# A minibinder against a cyanobacterial DUF4926 domain

The binder covers a surface of strands and neighbouring loops, where aromatic and aliphatic side chains lie among charged ones. This surface belongs to a DUF4926 domain-containing protein from Cyanophyceae.

Target sequence, possibly one domain of the protein: MNSFNLFDTVKTIEAIFLANGDIASSDTIGVIVDIYNDGEAYEVELFGNWVEYNQEGKLIVSHSNSFNAFVETIAVITLYPQQINFVKPARETVGIRAQLLGILDELSKEKLNQVKDFAETLQ

Starting design, a helical minibinder of 67 residues: METLDEFLDRYGISFRDFLEAYREGRRIAVDGDAELLRDPRFRRAFLIRVLYQEFLFGRSPDDFEFR

Predicted starting complex, target first:
Amino acid sequence: MNSFNLFDTVKTIEAIFLANGDIASSDTIGVIVDIYNDGEAYEVELFGNWVEYNQEGKLIVSHSNSFNAFVETIAVITLYPQQINFVKPARETVGIRAQLLGILDELSKEKLNQVKDFAETLQ
Amino acid sequence: METLDEFLDRYGISFRDFLEAYREGRRIAVDGDAELLRDPRFRRAFLIRVLYQEFLFGRSPDDFEFR
Repeated sequence: MNSFNLFDTVKTIEAIFLANGDIASSDTIGVIVDIYNDGEAYEVELFGNWVEYNQEGKLIVSHSNSFNAFVETIAVITLYPQQINFVKPARETVGIRAQLLGILDELSKEKLNQVKDFAETLQ
Repeated sequence: METLDEFLDRYGISFRDFLEAYREGRRIAVDGDAELLRDPRFRRAFLIRVLYQEFLFGRSPDDFEFR
């Protein structure tokens, strides 16, 4: 069974039918934005074309070299591990370093400063 | 292979701050609420989301000024 973490980059391995009637083709790039039931399913943000806002506030097709361009999100949907493959990790996922990073994410700024101060004494 | 943490660290952005900004910027990028680009807080959050896309898709630094 595949296991993914928040903001891991994934790609679809099959066509995905979207709520608006469109189809996201296989090999559509996405990112894990939420995890359900310890990895039984994932909320995945799927990406599409480069776009920008025009002067009327409407999205129009653009290009990667345009100053105001960004990549559109074509869906935020629930996908299962069998529908996606791993592309790129957001973070280290094994070993002591990964364990420490997970702990740090849960700390208040005050406690994070204490950990930083302690770590500096070990240098 | 560079991780997202390592990429963000080059720009002085912690992973935690990135998560918060990414969620705020979604209102512009996903919900199409372009009026929020006038608010500096949401504009910054949106631009952090755009910086993330450099990590994902590659982009010439000459095409963006994000500092």

Every structure and outcome below is computed rather than measured. Residues belong to the binder unless marked as the target's.

## Trial 1: F15Y/G32I/F55Q

F15, in helix 2, rests against target R91, and loop residue G32 grazes target Y53. F55, in helix 4, lies against target K88 and hydrogen-bonds to it through its backbone. Introduced into the starting design, these mutations produce a large predicted loss in binding and are dropped. The variant cannot be placed reliably on the target, and no single mutation can be blamed.

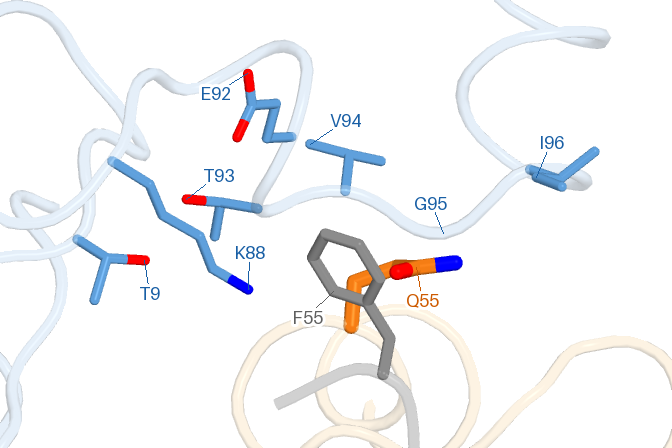
F55Q, with the old side chain gray, the new one orange, and target residues, including T9, K88 and E92, blue. Throughout, dashed lines are the polar contacts of just the one model drawn; the discussion ignores those that don't recur across predictions.

## Trial 2: L4A

L4, in helix 1, touches target F7 and A90 and shares a backbone hydrogen bond with the latter. Introducing L4A sharply decreases predicted affinity, so leucine stays. No dependable binding mode emerges. Alanine could make the same backbone bond, which suggests that the larger side chain helps seat this segment.

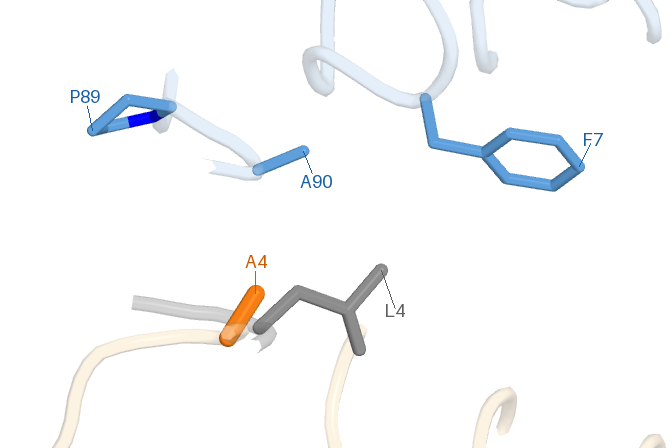
L4A overlaid on the earlier pose, beside target F7, P89 and A90.

## Trial 3: F57V

F57, in helix 4, nestles among target I29, F47, W50 and V71. In modelled binding, F57V makes the binder far inferior to the running best. Its placement becomes uncertain. Valine is probably too short to fill this aromatic-rich patch, and its branching is less suited to a helix.

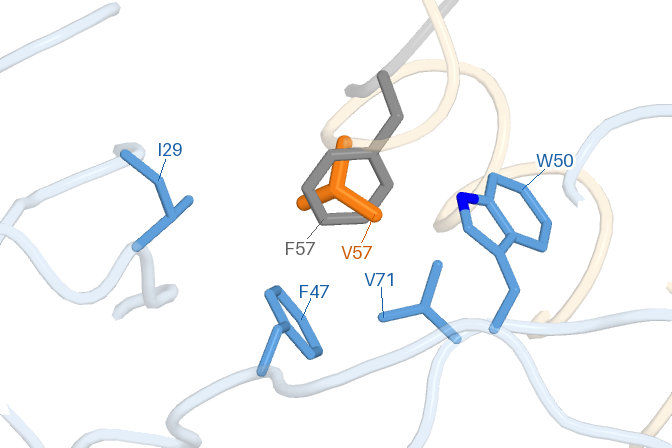
F57V among target I29, F47, W50 and V71.

## Trial 4: Y52F

Y52, in helix 4, leans on target F7. With Y52F, the binder is predicted to bind more readily and becomes the running best. The ring keeps target F7 and also reaches target V31. Removing the hydroxyl probably lets it settle into a nonpolar site without the cost of burying a polar group.

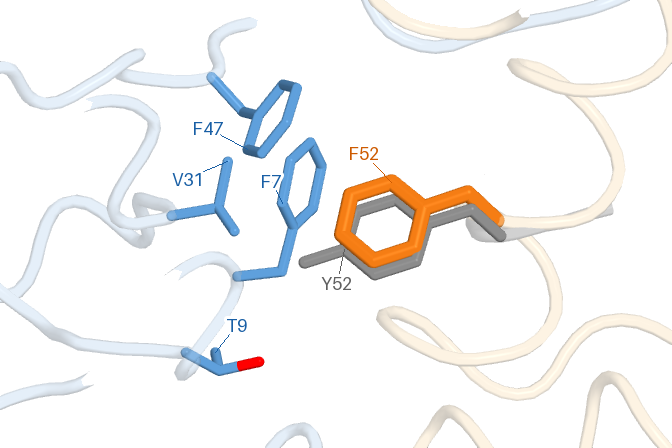
Y52F beside target F7, T9, V31 and F47.

## Trial 5: F15L/A29L/F46Y

In helix 2, F15 meets target A90 and R91, while A29 brushes target T73. F46, in helix 4, contacts target F70. Introduced into the running best, the set produces a large computed loss in binding. No trustworthy arrangement remains to explain it. The lost ring at 15, extra bulk at 29 or new hydroxyl at 46 could each contribute.

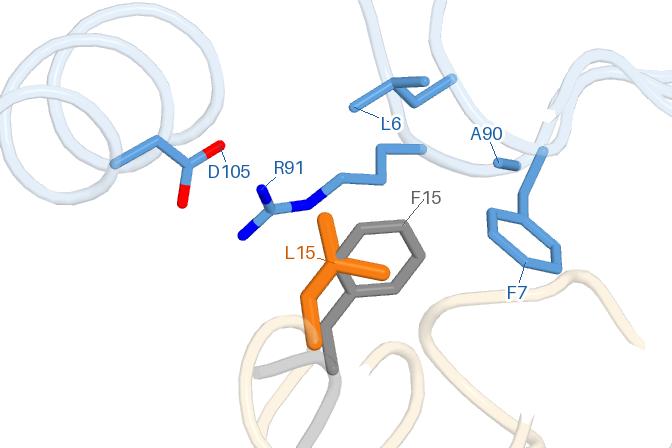
F15L overlaid on the earlier pose, near target F7, A90 and R91.

## Trial 6: L19E

L19, in helix 2, lies against target F7. Introducing L19E leaves predicted affinity about unchanged, and leucine is retained. Glutamate still touches that ring, presumably through its methylene groups. F52 loses target F7, while T3 and the L4 backbone engage target P89. Position 19 may be exposed enough to keep a charge in water.

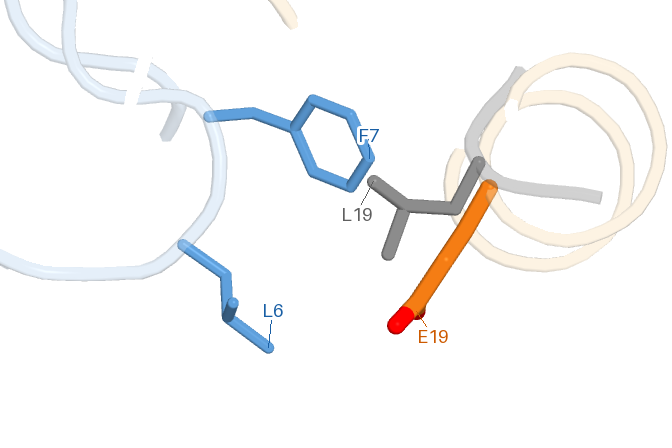
L19E beside target L6 and F7.

## Trial 7: Y22A

Y22, in helix 2, contacts target F7 and E45 and hydrogen-bonds to the glutamate. In expected binding, Y22A leaves the binder far inferior to the running best. The complex has no well-defined geometry. Alanine removes both ring and hydroxyl, so the loss could reflect packing, hydrogen bonding or both.

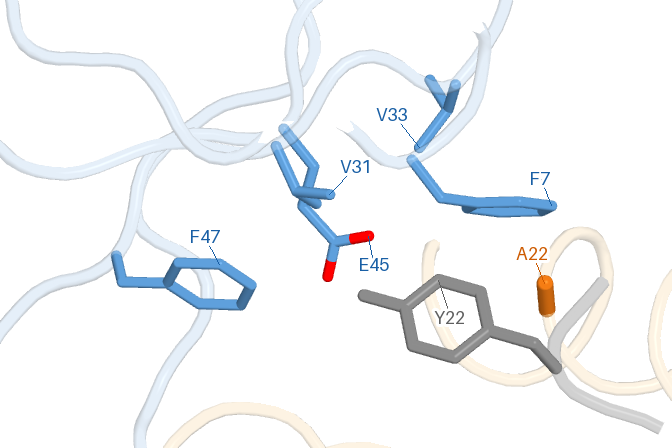
Y22A near target F7, V31, V33 and E45.

## Trial 8: F15E/G32Y/D33L

F15 sits against target A90 and R91. In the loop after helix 2, G32 skims target Y53 and L59, and D33 just reaches target Y53. Carrying these mutations, the binder is predicted to bind much less readily, and the set is discarded. Its position on the target is unresolved. Charging a packing residue or stiffening a glycine loop might be responsible, but the effects cannot be separated.

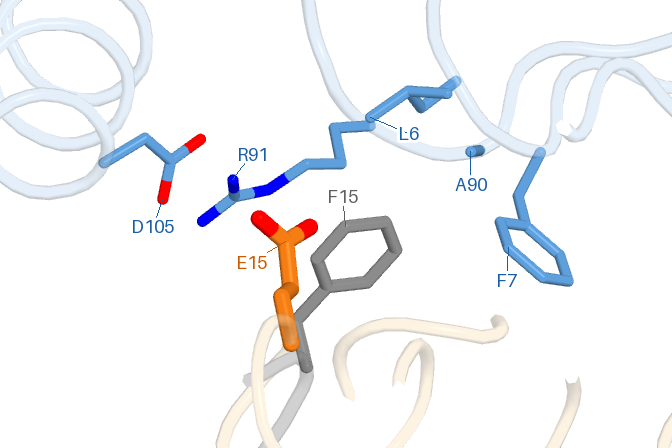
F15E overlaid on the earlier pose, near target A90, R91 and D105.

## Trial 9: L56N

L56, in helix 4, fits against target T9 and F47. Introduced into the running best, L56N produces a predicted loss in binding. Asparagine hydrogen-bonds to target T9 and K88, but the binder shifts, losing the L4 backbone bond to target A90 and the D5 salt bridge to target R91. The new polar bonds apparently do not repay the lost hydrophobic packing and disturbed contacts.

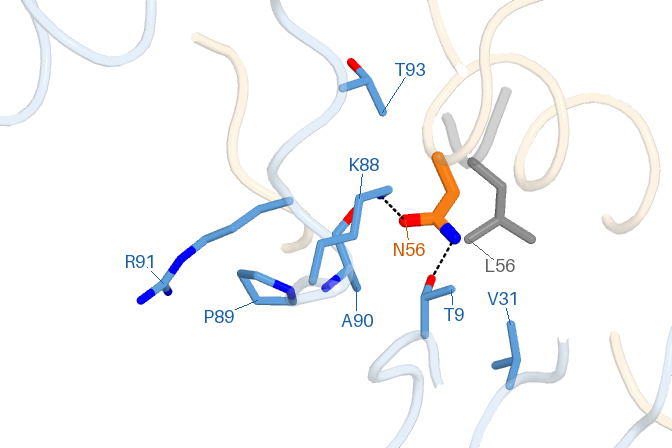
L56N near target T9, V31 and K88, with the old binder overlaid on the new pose.

## Trial 10: F18L

F18, in helix 2, is another neighbour of target F7. Introducing F18L decreases computed affinity, so phenylalanine stays. Leucine still touches the ring, but D5 and F15 lose contacts with target R91, and L4 loses its backbone bond to target A90. The larger aromatic side chain may help hold these neighbours in register.

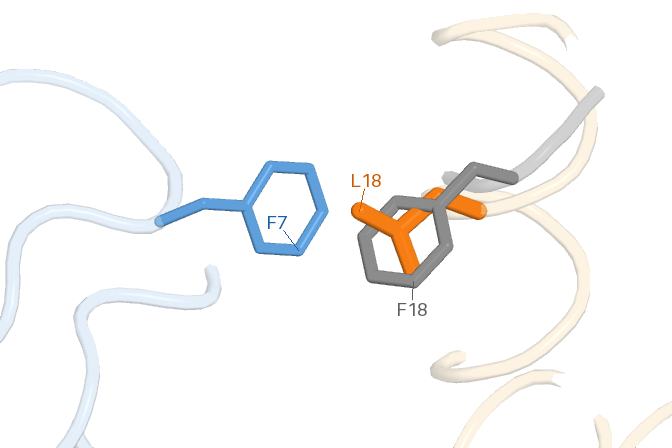
F18L beside target F7, with the old binder overlaid on the new pose.

## Trial 11: L19I/V30L/D31E

Along helix 2, L19 touches target F7, V30 touches target T73, and D31 has no consistent partner. In predicted binding, the combination is superior to the running best and replaces it. I19 keeps target F7, L30 reaches target V76, and E31 remains free. T3 and L4 engage target P89, while L4 and F52 lose target F7. Leucine's longer reach and the better helix propensity of L30 and E31 may help, though neither effect is isolated.

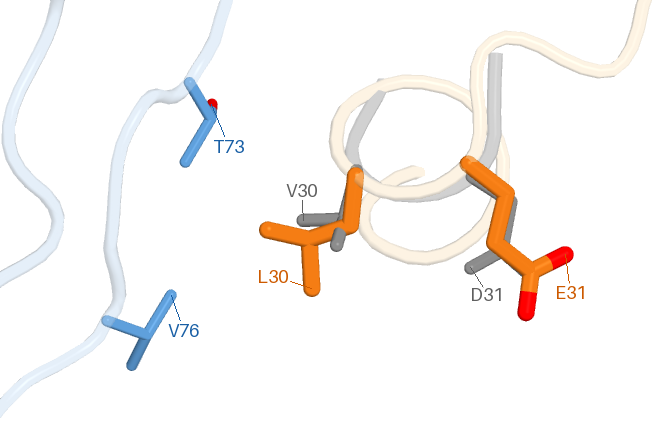
V30L/D31E with target T73 and V76.

## Trial 12: F15W/I19T/R59Q

F15 contacts target F7, A90 and R91, and I19 also meets target F7. Loop residue R59 lies on target W50 and hydrogen-bonds to the backbone of target S64 and S66. With this set, the binder is expected to bind much less readily, so the running best stands. W15 and T19 retain their partners, and W15 adds target D105, but Q59 makes no lasting contact. Losing the arginine is a plausible cause, although tryptophan's bulk could also matter.

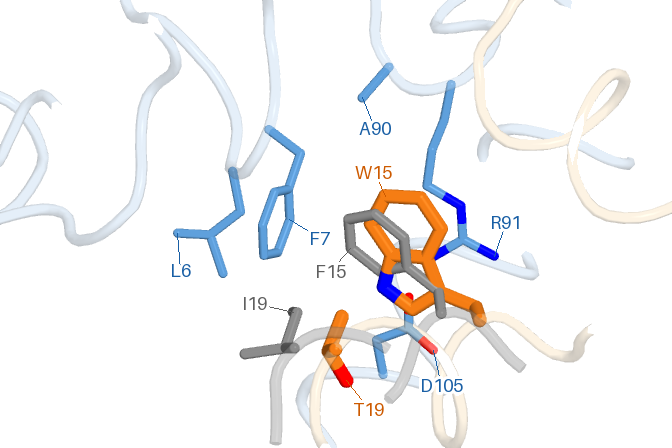
F15W/I19T near target F7, A90, R91 and D105.

## Trial 13: R59L

Here R59 changes alone, at its site by target W50, S64 and S66. Introduced into the running best, R59L produces a large modelled loss in binding. No reliable docking remains. Leucine is hydrophobic, but lacks the reach and guanidinium group that probably let arginine lie along a tryptophan ring and approach backbone carbonyls.

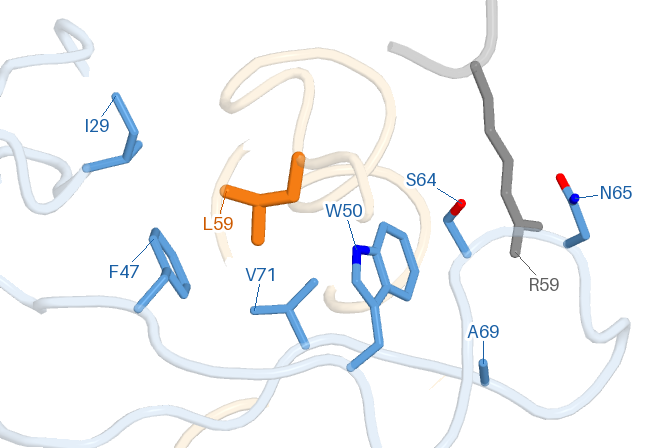
R59L overlaid on the earlier pose, near target W50, S64 and A69.

## Trial 14: L4M

L4 now rests on target A90 and forms backbone hydrogen bonds with target P89 and A90. Introducing L4M greatly decreases predicted affinity, and it is dropped. Methionine only grazes target R91 and V94, and neighbouring T3 and D5 lose contacts with the same target loop. Taken with L4A, this suggests that leucine's shape matters beyond simple hydrophobicity.

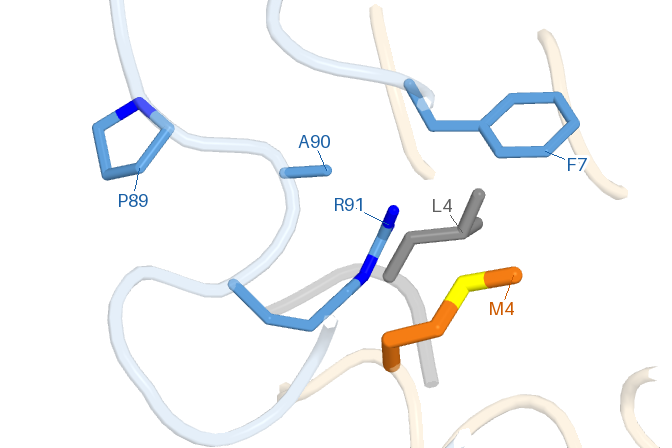
L4M beside target F7, P89, A90 and R91.

## Trial 15: F57L

F57 still occupies the patch formed by target I29, F47, W50 and V71. In computed binding, F57L makes the binder far inferior to the running best. Its orientation is again indeterminate. Since leucine and valine both fare poorly, the site appears to favor a broad aromatic face.

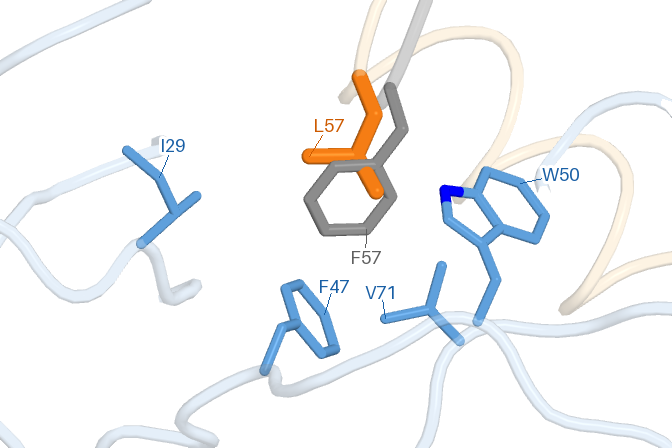
F57L among target I29, F47, W50 and V71.

## Trial 16: T3V/L30H/F57R

T3, just before helix 1, touches target P89 and R91. L30 meets target V76, and F57 fills the patch around target F47 and W50. Bearing these mutations, the binder is predicted to bind far less readily, and none is kept. No credible complex emerges. F57R is a natural suspect because it puts charge in a sensitive nonpolar site, but the others may contribute.

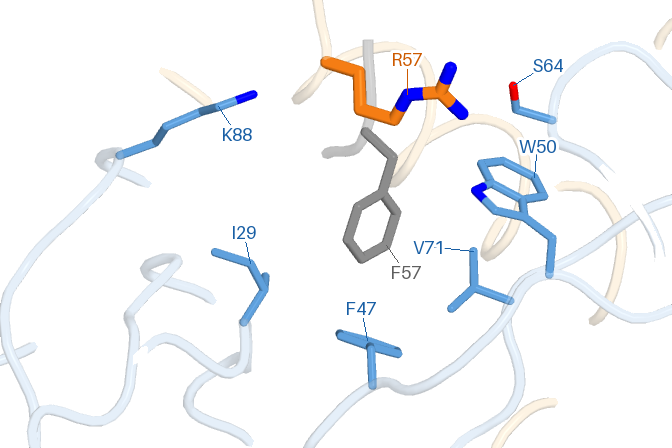
F57R overlaid on the earlier pose, near target I29, F47, W50 and V71.

## Trial 17: I19L/L30E/R49Y

I19 contacts target F7, and L30 contacts target V76. R49, in helix 4, forms a salt bridge with target E45 and a hydrogen bond with target T73. Introduced into the running best, the set produces a predicted loss in binding. L19 keeps its partner, but E30 only brushes target T73 and the binder shifts. Y49 meets target F70 and hydrogen-bonds to target V71 and T73, which may not compensate for the lost salt bridge and the packing at 30.

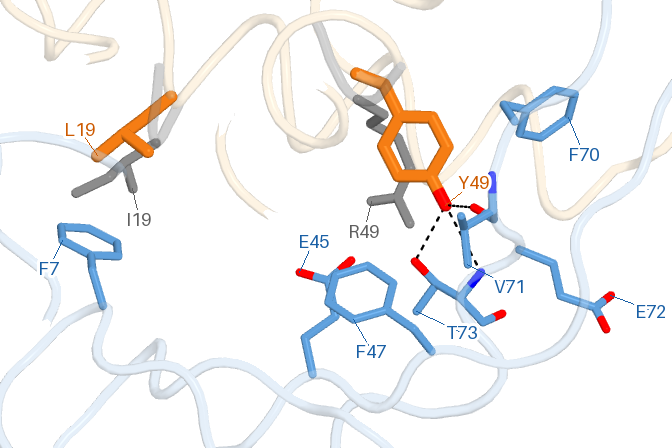
R49Y/I19L with target F7, E45, F70, V71 and T73.

## Trial 18: S60N

S60, in the loop after helix 4, has no persistent contact with the target. Introducing S60N increases predicted affinity, and the variant becomes the running best. N60 finds no regular partner either, while hydrogen bonds disappear between R49 and target T73 and between R59 and target S64 and S66. The contacts do not explain this gain.

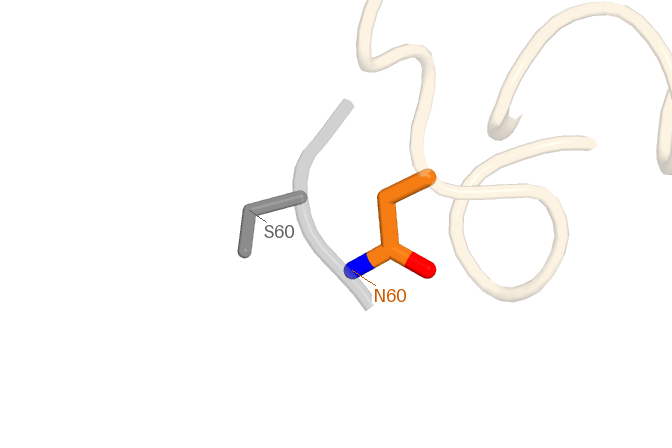
S60N, with the old binder overlaid on the new pose and no target residue close enough to draw.

## Trial 19: I19L/R26E/E65L

I19 touches target F7. R26, in helix 2, lies on target V76 and forms a salt bridge with target E43, while E65, in helix 5, skims target N68. With these mutations, the binder is predicted to bind more readily, and the set is kept. L19 and E26 preserve the packing, although that salt bridge is gone, and L65 has no stable partner. Elsewhere R23 pairs with target D34, D5 reaches target L101 and F15 reaches target L6, as some N-terminal contacts lapse. This redistribution may explain the gain, but no mutation can be credited alone.

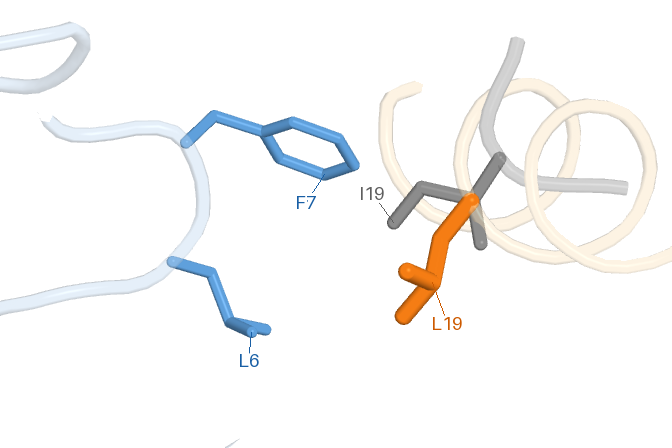
I19L beside target L6 and F7.

## The resulting design

The overall best carries R26E/V30L/D31E/Y52F/S60N/E65L, with position 19 back at leucine. It is predicted to bind far better than the starting design, and its interface is modelled with confidence.

Final sequence: METLDEFLDRYGISFRDFLEAYREGERIALEGDAELLRDPRFRRAFLIRVLFQEFLFGRNPDDFLFR

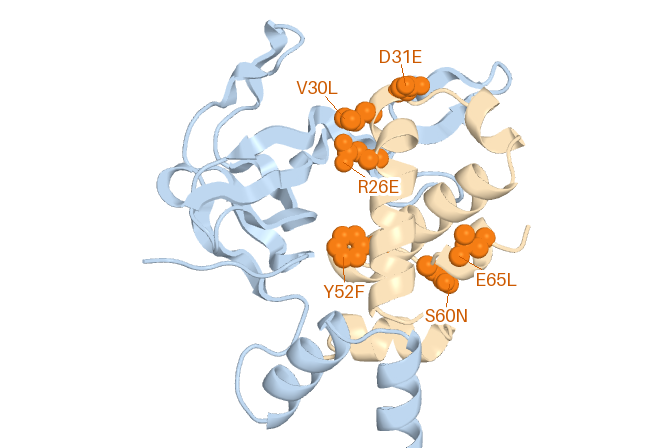
The whole final complex, with the target pale blue, the binder pale orange and side chains that differ from the start as orange spheres.

## What this target wants from a binder

The predictions favor a largely aromatic cluster around target F7: phenylalanine at 18 and 52, and tyrosine at 22, whose hydroxyl can reach target E45. F15 looks worth keeping, although it changes only alongside other mutations. Position 19 is more permissive, accepting even glutamate. Beside target A90, position 4 favors leucine over both alanine and methionine.

Around target F47 and W50, the predictions favor leucine at 56, phenylalanine at 57 and arginine at 59. The best design also places L30 against target V76 and pairs R49 with target E45, though neither contribution is isolated.

The changes to avoid are trading the rings at 18, 22 or 57 for aliphatic side chains, making 56 polar, and removing the arginine at 59. Extra hydrogen bonds do not guarantee a gain: the predictions favor preserving closely fitted hydrophobic packing, with most of the room for change at its edges.